Mutating a minibinder against a bacterial DUF3293 protein

The starting design is an 82-residue minibinder that lays two helices and their connecting loop against a largely helical face of its target, a bacterial DUF3293 domain-containing protein.

Starting design: EERERRERRENRRKGALFMVEIIMLAADLFADEPDNPFGRMDDEHFDEFFSYAIRVLREGGLEEEARKVERIYRRFRRRRRR

Target: MSSLPDVYFQTRFRSSAPVLQWPKAFAIVTAWPTTGEIWSEEEIQIQAKRLQEVLKQRDAWRAELTGYSPEDGHAEPGWAVELNFDEACTLGLFFRQHALYWVVEDQLFVSLCDSERQPVLVGSFRDKLDRNF

A model of the two together, with the target as the first chain:
């Protein structure tokens, strides 16, 4: 039985700009607060900026990507980034994230970031991705 | 089987080394900022993150890296007590 909440399997994604070509494998990560935590707007922006700085130093392919719940509209702006799975989980732990998304050849997975990390298939990434405007 | 095990071990090692990179970056680039990443962590999160990082590095045989992280932990732990 999966230990991950059902909401993680319902998440959809949208980006602020079209992505011409997605890498073969990448992670979707955020620095926004874990569900149930309340941060000030300033705190959220500080952590979002720090995530961006870490990704800049890595100099990896990345694109802005927001994960959101279609049921209640909760949204977490974040990044699609070309890191290996363990690197991505490390990044999530640093930013106090419970889980992240992992994509390999259009297969979308969700996983805990900690020592219990294990990708669990959600479905097609493209099926979960909104059309850009 | 043997190839898959080796690849998983190497990926975990890369993940551990990336952890050191992030910690070193945060310590160097953000050390003097009022809202540096280590200062934002509450005491429990700060201690748990560093304990986890040091443990993973030592279990992976990365003792020099673990000592570097431990030094950074002590440096910033002292600042938090002020």
């Amino acid at each position: 039985m999966s230990s991950l909440p059902d909401v993680y399997f319902q998440t959809r994604f949208r980006s602020s700009a079209p992505v011409l070509q997605w890498p073969k494998a990448f992670a979707i990560v955020t620095a926004w607060p874990t569900t149930g935590e309340i941060w000030s707007e300033e705190e959220i922006q500080i952590q979002a900026k720090r995530l961006q700085e870490v990704l800049k130093q890595r100099d990896a392919w990345r694109a802005e990507l927001t994960g959101y719940s279609p049921e209640d509209g909760h949204a977490e702006p974040g990044w699609a980034v070309e890191l290996n799975f363990d690197e991505a989980c490390t990044l999530g732990l640093f930013f106090r994230q419970h889980a992240l998304y992992w994509v390999v050849e259009d297969q979308l997975f969700v996983s805990l970031c900690d020592s219990e990390r294990q990708p669990v298939l959600v479905g097609s990434f493209r099926d979960k991705l909104d059309r850009n405007f | 089987e043997e190839r898959e095990r080796r690849e998983r071990r190497e990926n975990r090692r890369k993940g551990a080394l990336f952890m050191v990179e992030i910690i070193m970056l945060a310590a160097d680039l953000f050390a003097d900022e009022p809202d540096n990443p280590f200062g934002r962590m509450d005491d429990e999160h700060f201690d748990e993150f560093f304990s986890y990082a040091i443990r993973v590095l030592r279990e992976g045989g990365l003792e020099e890296e673990a000592r570097k992280v431990e030094r950074i932990y002590r440096r910033f732990r002292r600042r938090r007590r002020r």

The binder's first helix runs past target E87, T90, L91 and V54. Its loop lies by target R50 and F94, and its second helix meets target L93 and R96. All structures and outcomes here are computed, and none has been tested by experiment. Each trial mutates the reference, meaning the best design so far, and is compared with it.

Trial 1. Binder D35, in the loop, rests against target I46 and forms a backbone hydrogen bond with target R50. Is D35G deleterious to binding?

Prediction: No, it is advantageous, and D35G joins the reference. Glycine makes no steady contact, though binder N11 now reaches target N84 and binder R40 moves from target E43 to W39. Added flexibility may let the loop settle more comfortably.

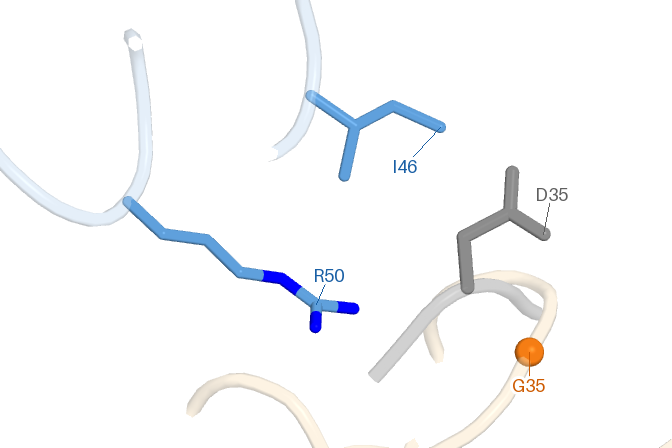
D35G near target I46 and R50, with the old side chain gray, the new one orange and target residues blue. In every panel, a dashed line is a polar contact in that particular model; some don't hold up in repeat predictions, and the text doesn't count them.

Trial 2. Binder K14, in the first helix, lies against target E87. How is binding affected by K14R?

Prediction: It isn't, really, and the reference stays. Arginine only grazes target N84 and E87, and binder N11 loses a backbone hydrogen bond to N84. Either positive side chain seems to serve.

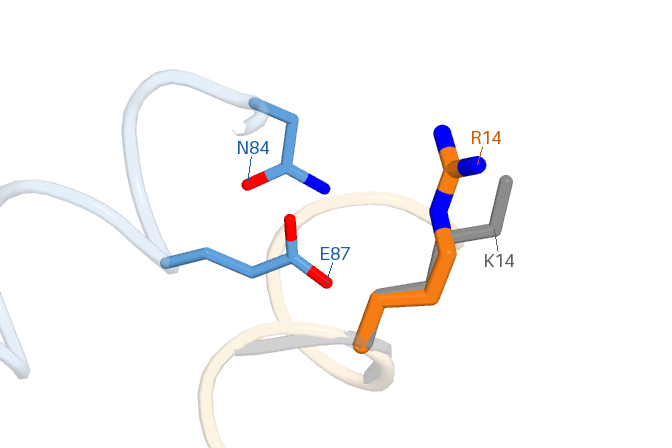
K14R beside target N84 and E87.

Trial 3. Binder I22, in the first helix, sits among target V54, L91 and F94. Would the I22Y variant be preferred over the reference?

Prediction: No, the reference binds far better. The variant has no reliable modelled placement. Tyrosine is probably too large, or its hydroxyl too polar, for this hydrophobic patch.

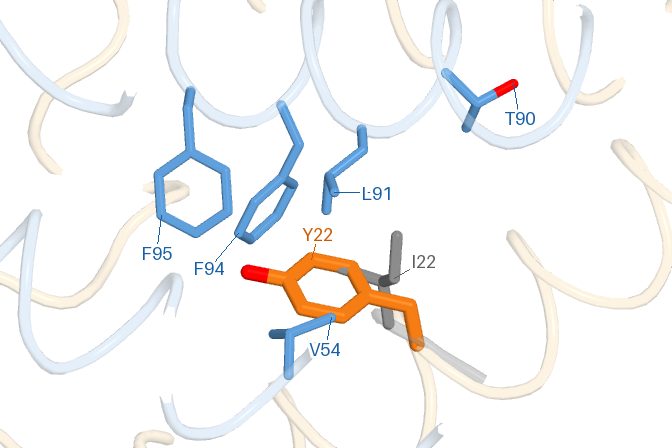
I22Y with target V54, T90, L91, F94 and F95.

Trial 4. Binder P37, in the loop, brushes target R50 and F94. Is P37F deleterious to binding?

Prediction: Yes, deleterious. Phenylalanine packs against target R50, F94 and F95, but backbone hydrogen bonds from binder N36 to target R50 and binder N11 to target N84 disappear. Proline's hold on the loop shape may matter more than extra packing.

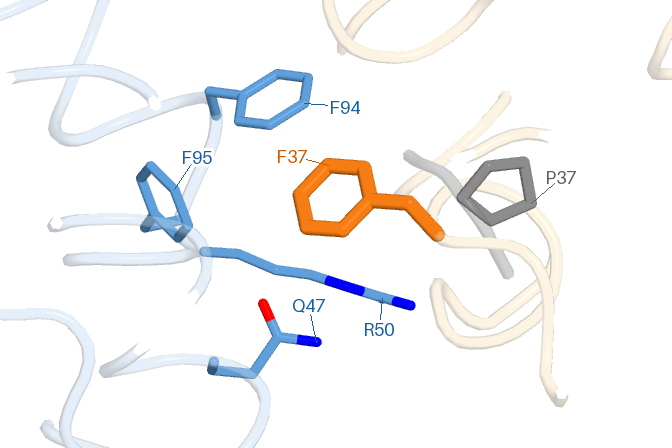
P37F with target Q47, R50, F94 and F95.

Trial 5. Binder F30, late in the first helix, leans on target R50 and E53. How is binding affected by F30A?

Prediction: Very negatively, and no dependable complex emerges. Even charged target residues offer hydrocarbon stems to pack against, and alanine is likely too short to cover them.

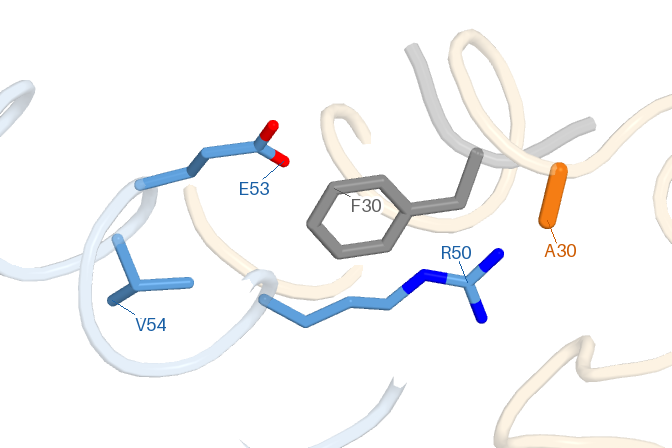
F30A facing target R50, E53 and V54.

Trial 6. Binder M19 contacts target T90, binder F30 contacts target R50 and E53, and binder H45, in the second helix, packs and hydrogen-bonds with target R96. Would M19A+F30W+H45Y be preferred over the reference?

Prediction: Yes, it binds better, and all three mutations carry forward. Tryptophan keeps the old contacts, reaches target F94 and hydrogen-bonds to E53, which its ring NH makes possible. Tyrosine still packs against R96. Alanine hardly meets T90, which binder F18 now touches. The tryptophan is a plausible contributor, but no mutation can be credited alone.

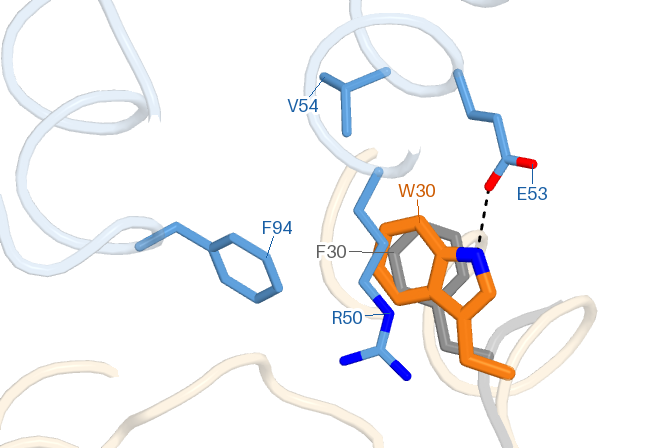
F30W with target R50, E53, V54 and F94.

Trial 7. Binder A26, in the first helix, just reaches target F94. Is A26E deleterious to binding?

Prediction: Yes, strongly so. Glutamate forms a salt bridge with target R50 and packs against F94, but binder W30 loses its F94 contact, and binder E48 approaches the like-charged target D114. Crowding a charge against the aromatic ring probably costs more than the bridge repays.

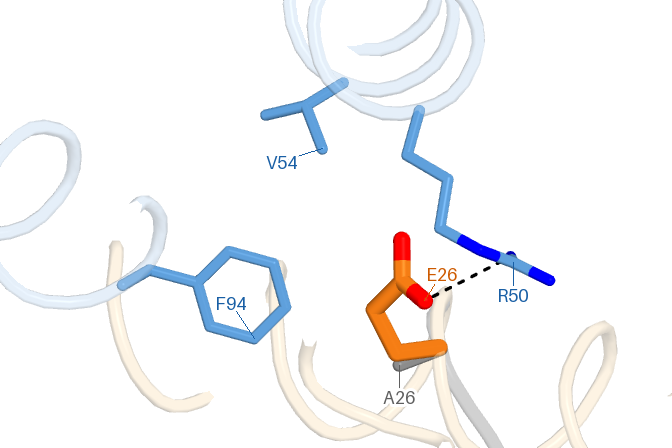
A26E near target R50, V54 and F94.

Trial 8. Binder F18, in the first helix, nestles among target V54, R58, L83, E87, T90 and L91. How is binding affected by F18K?

Prediction: Very negatively, leaving the binder's position uncertain. Lysine probably cannot fill this pocket as a flat ring does, and it would bring a positive charge near target R58.

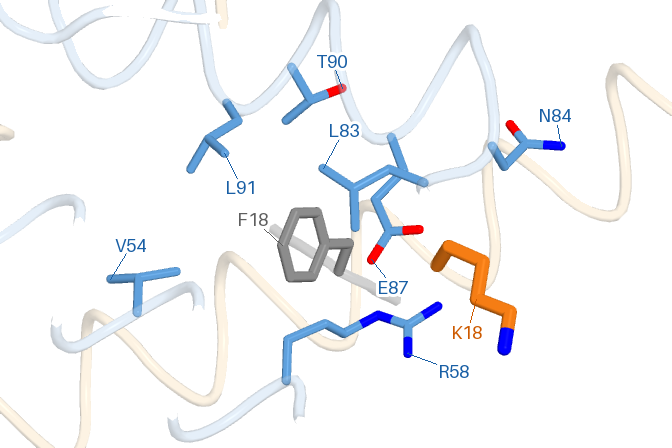
F18K among target V54, R58, L83, N84, E87, T90 and L91.

Trial 9. Binder L25, in the first helix, touches target V54. In the loop, N36 skims target R50 and F38 contacts target F94. Would L25F+N36S+F38L be preferred over the reference?

Prediction: No, the reference binds far better. F25 spreads over target E53, V54 and Q57, S36 has no steady partner, and L38 still meets F94. Binder F18 loses target V54, perhaps displaced by the new ring, though the responsible mutation is unclear.

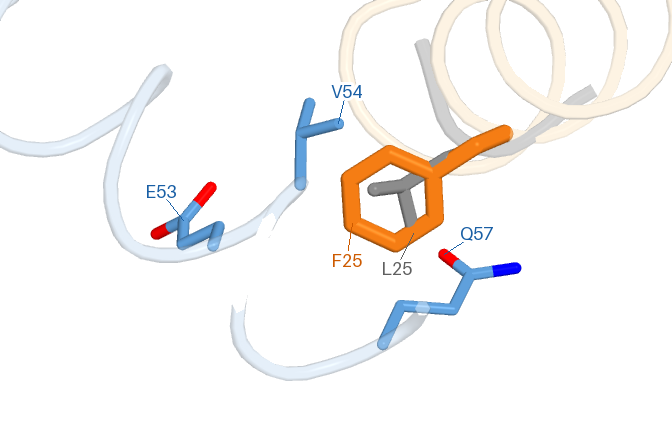
L25F against target E53, V54 and Q57.

Trial 10. Binder K14 still lies against target E87 in the updated reference. Is K14R deleterious in this setting?

Prediction: No, it is neutral, and is not kept. Arginine packs against target N84 and E87 and forms a salt bridge with E87, but also nears the positive target R58. Attraction and repulsion may cancel.

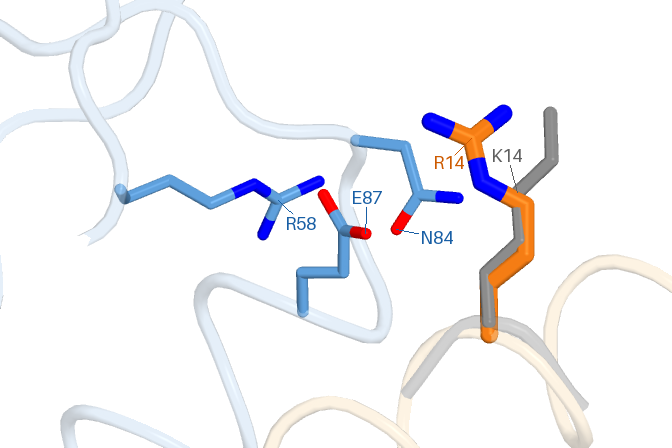
K14R with target R58, N84 and E87.

Trial 11. Binder F18 occupies its pocket by target L91. In the loop, E33 forms a salt bridge with target R50, and G39 lightly touches target Q47, R50 and F94. How is binding affected by F18A+E33R+G39A?

Prediction: Very negatively, with no trustworthy binding arrangement. Emptying the pocket, placing a positive charge by R50 and stiffening the loop could each contribute.

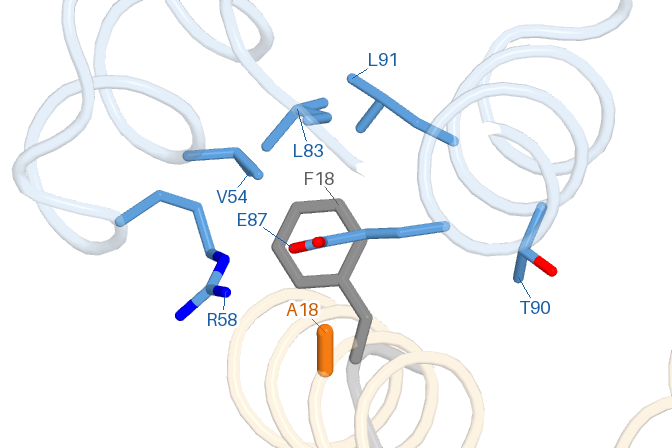
F18A with target V54, R58, L83, E87, T90 and L91.

Trial 12. Binder D42, at the end of the loop, makes slight contact with target R96. Would D42E be preferred over the reference?

Prediction: No, the reference binds better. The longer acid forms a salt bridge with R96, and the loop gains backbone hydrogen bonds, but binder Y45 stops packing against R96. That packing may be worth more, though the contacts do not settle it.

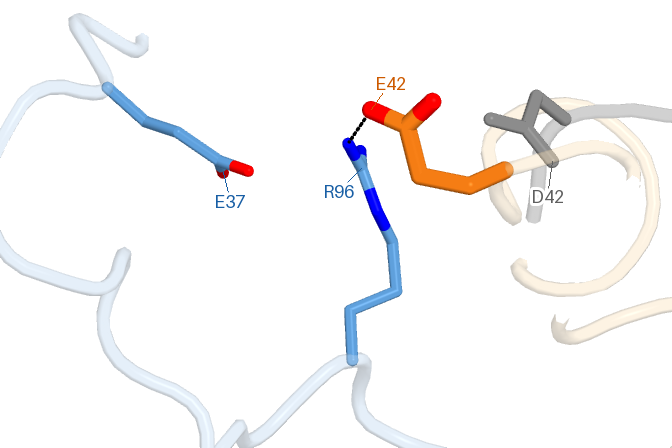
D42E near target E37 and R96.

Trial 13. Binder I22 still contacts target V54, L91 and F94. Is I22L deleterious to binding?

Prediction: No, it is highly advantageous, and I22L joins the reference. Leucine keeps those partners and adds target T90. Binder W30 reaches target V54, and binder P34 and G35 form backbone hydrogen bonds with target R50 and Q47, although the E33 salt bridge and F38 packing are lost. Leucine is as large as isoleucine but branches farther from the backbone, which probably suits both the helix and this patch.

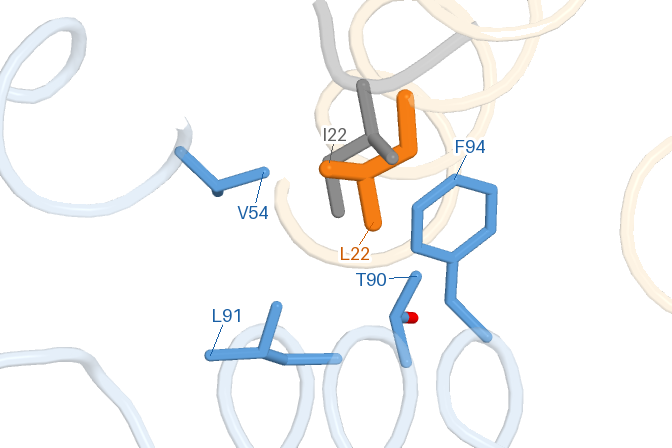
I22L among target V54, T90, L91 and F94.

Trial 14. Binder R40, in the loop, rests on target W39 and Q47 and shares a backbone hydrogen bond with target R96. How is binding affected by R40E?

Prediction: Very negatively. The bond to R96 survives, but glutamate sits near the negative target E43. Binder L22 loses target T90, P37 loses target F95, and Y45 loses its hydrogen bond to the target L93 backbone. Repulsion may unsettle the wider interface in this variant.

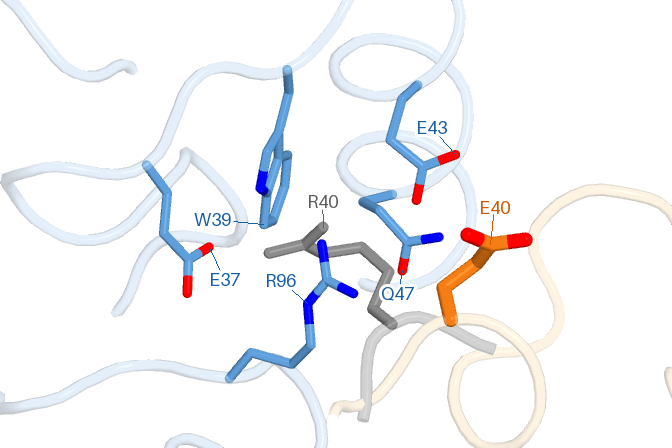
R40E with target E37, W39, E43, Q47 and R96.

Trial 15. Binder K14 contacts target E87, A26 contacts target F94, and R40 contacts target W39, Q47 and R96. Would K14R+A26G+R40E be preferred over the reference?

Prediction: No, neither binds better, so the reference stays. R14 packs against target N84 and E87, G26 has no steady contact, and E40 still neighbors target E43. The binder's E33 salt bridge returns, and the L22, P37 and Y45 contacts lost with R40E alone survive. The added mutations apparently offset R40E, perhaps because glycine leaves room to adjust, so charge alone does not decide the result.

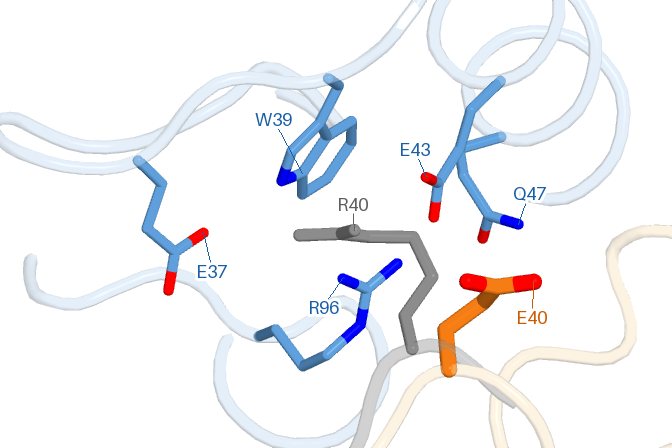
R40E, within the triple mutant, with target E37, W39, E43, Q47 and R96.

Trial 16. Binder L25 now only grazes target V54 and Q57. Is L25E deleterious to binding?

Prediction: Yes, severely. Glutamate keeps just a faint contact with Q57. Binder W30 loses both its packing and its hydrogen bond with target E53, and binder L22 loses target T90. Leucine may help shield the hydrophobic patch, a job that a charge does poorly.

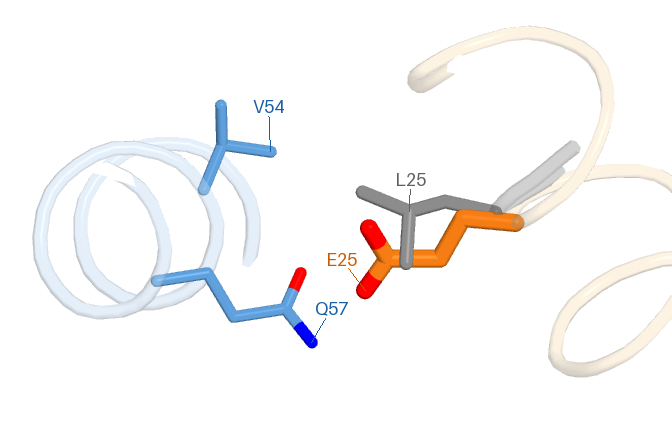
L25E beside target V54 and Q57.

Trial 17. Binder P34, in the loop, forms a backbone hydrogen bond with target R50. How is binding affected by P34W?

Prediction: Very negatively. Tryptophan packs against target E43 and I46, but the bond to R50 goes, as does that from binder G35 to target Q47. Binder W30 and P37 also lose packing. The bulky replacement likely reshapes the loop.

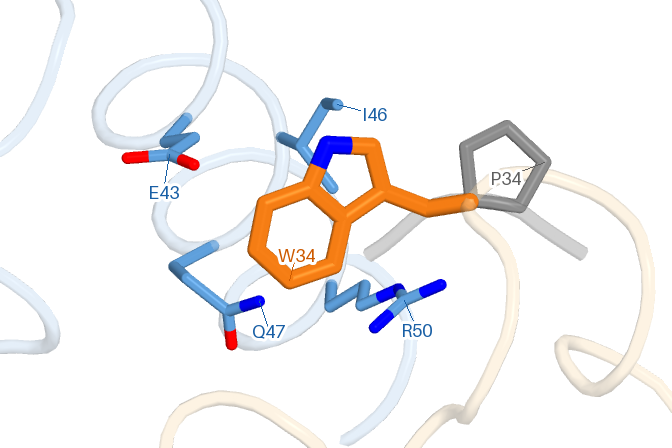
P34W with target E43, I46, Q47 and R50.

Trial 18. Binder R12, in the first helix, brushes target D86, and L22 sits among target V54, T90, L91 and F94. In the second helix, F49 contacts target L93 and F94. Would R12G+L22E+F49W be preferred over the reference?

Prediction: No, the reference binds far better, and the variant cannot be placed with confidence. Burying a charge at position 22 is a likely cause, but the other mutations are not tested separately.

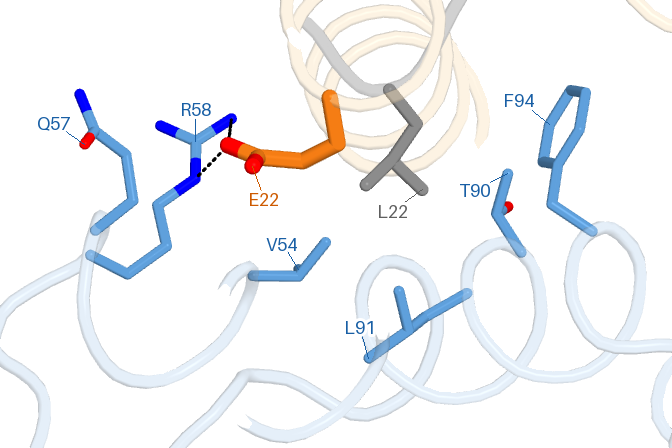
L22E with target V54, Q57, R58, T90, L91 and F94.

The best design overall comes from trial 13 and carries M19A+I22L+F30W+D35G+H45Y. Its interface is confidently modelled, and it is predicted to bind far better than the start.

Final design: EERERRERRENRRKGALFAVELIMLAADLWADEPGNPFGRMDDEYFDEFFSYAIRVLREGGLEEEARKVERIYRRFRRRRRR

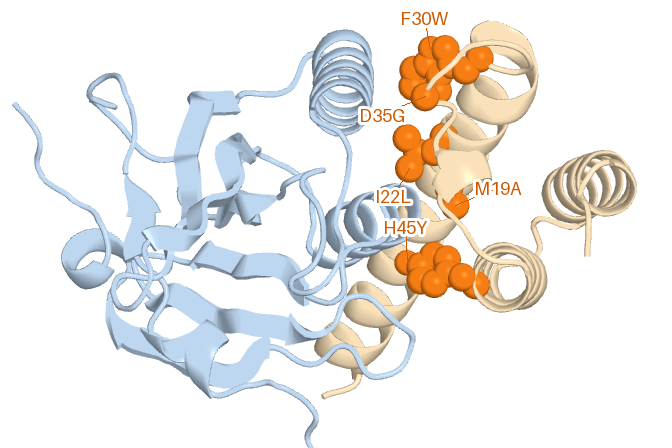
The final complex, with the target pale blue, the binder pale orange and side chains that differ from the start as orange spheres.

The predictions favor a binder that covers the target's V54, T90, L91 and F94 with well-fitted hydrophobic side chains. In the first helix, that means phenylalanine at 18, leucine at 22 and 25, a small residue at 26, and a large aromatic at 30 against target R50 and E53. Position 14 takes lysine or arginine. In the second helix, the best design uses Y45 and F49 against target L93, F94 and R96, though neither is tested alone.

In the loop, the predictions favor proline at 34 and 37 and glycine at 35, with backbone hydrogen bonds to target Q47 and R50. Arginine is the safer choice at 40. They disfavor charges at 18, 25 and 26, and probably 22, along with tyrosine at 22, alanine at 30 and bulky rings in place of the prolines. A new salt bridge or extra packing is not enough when it disturbs the surrounding fit.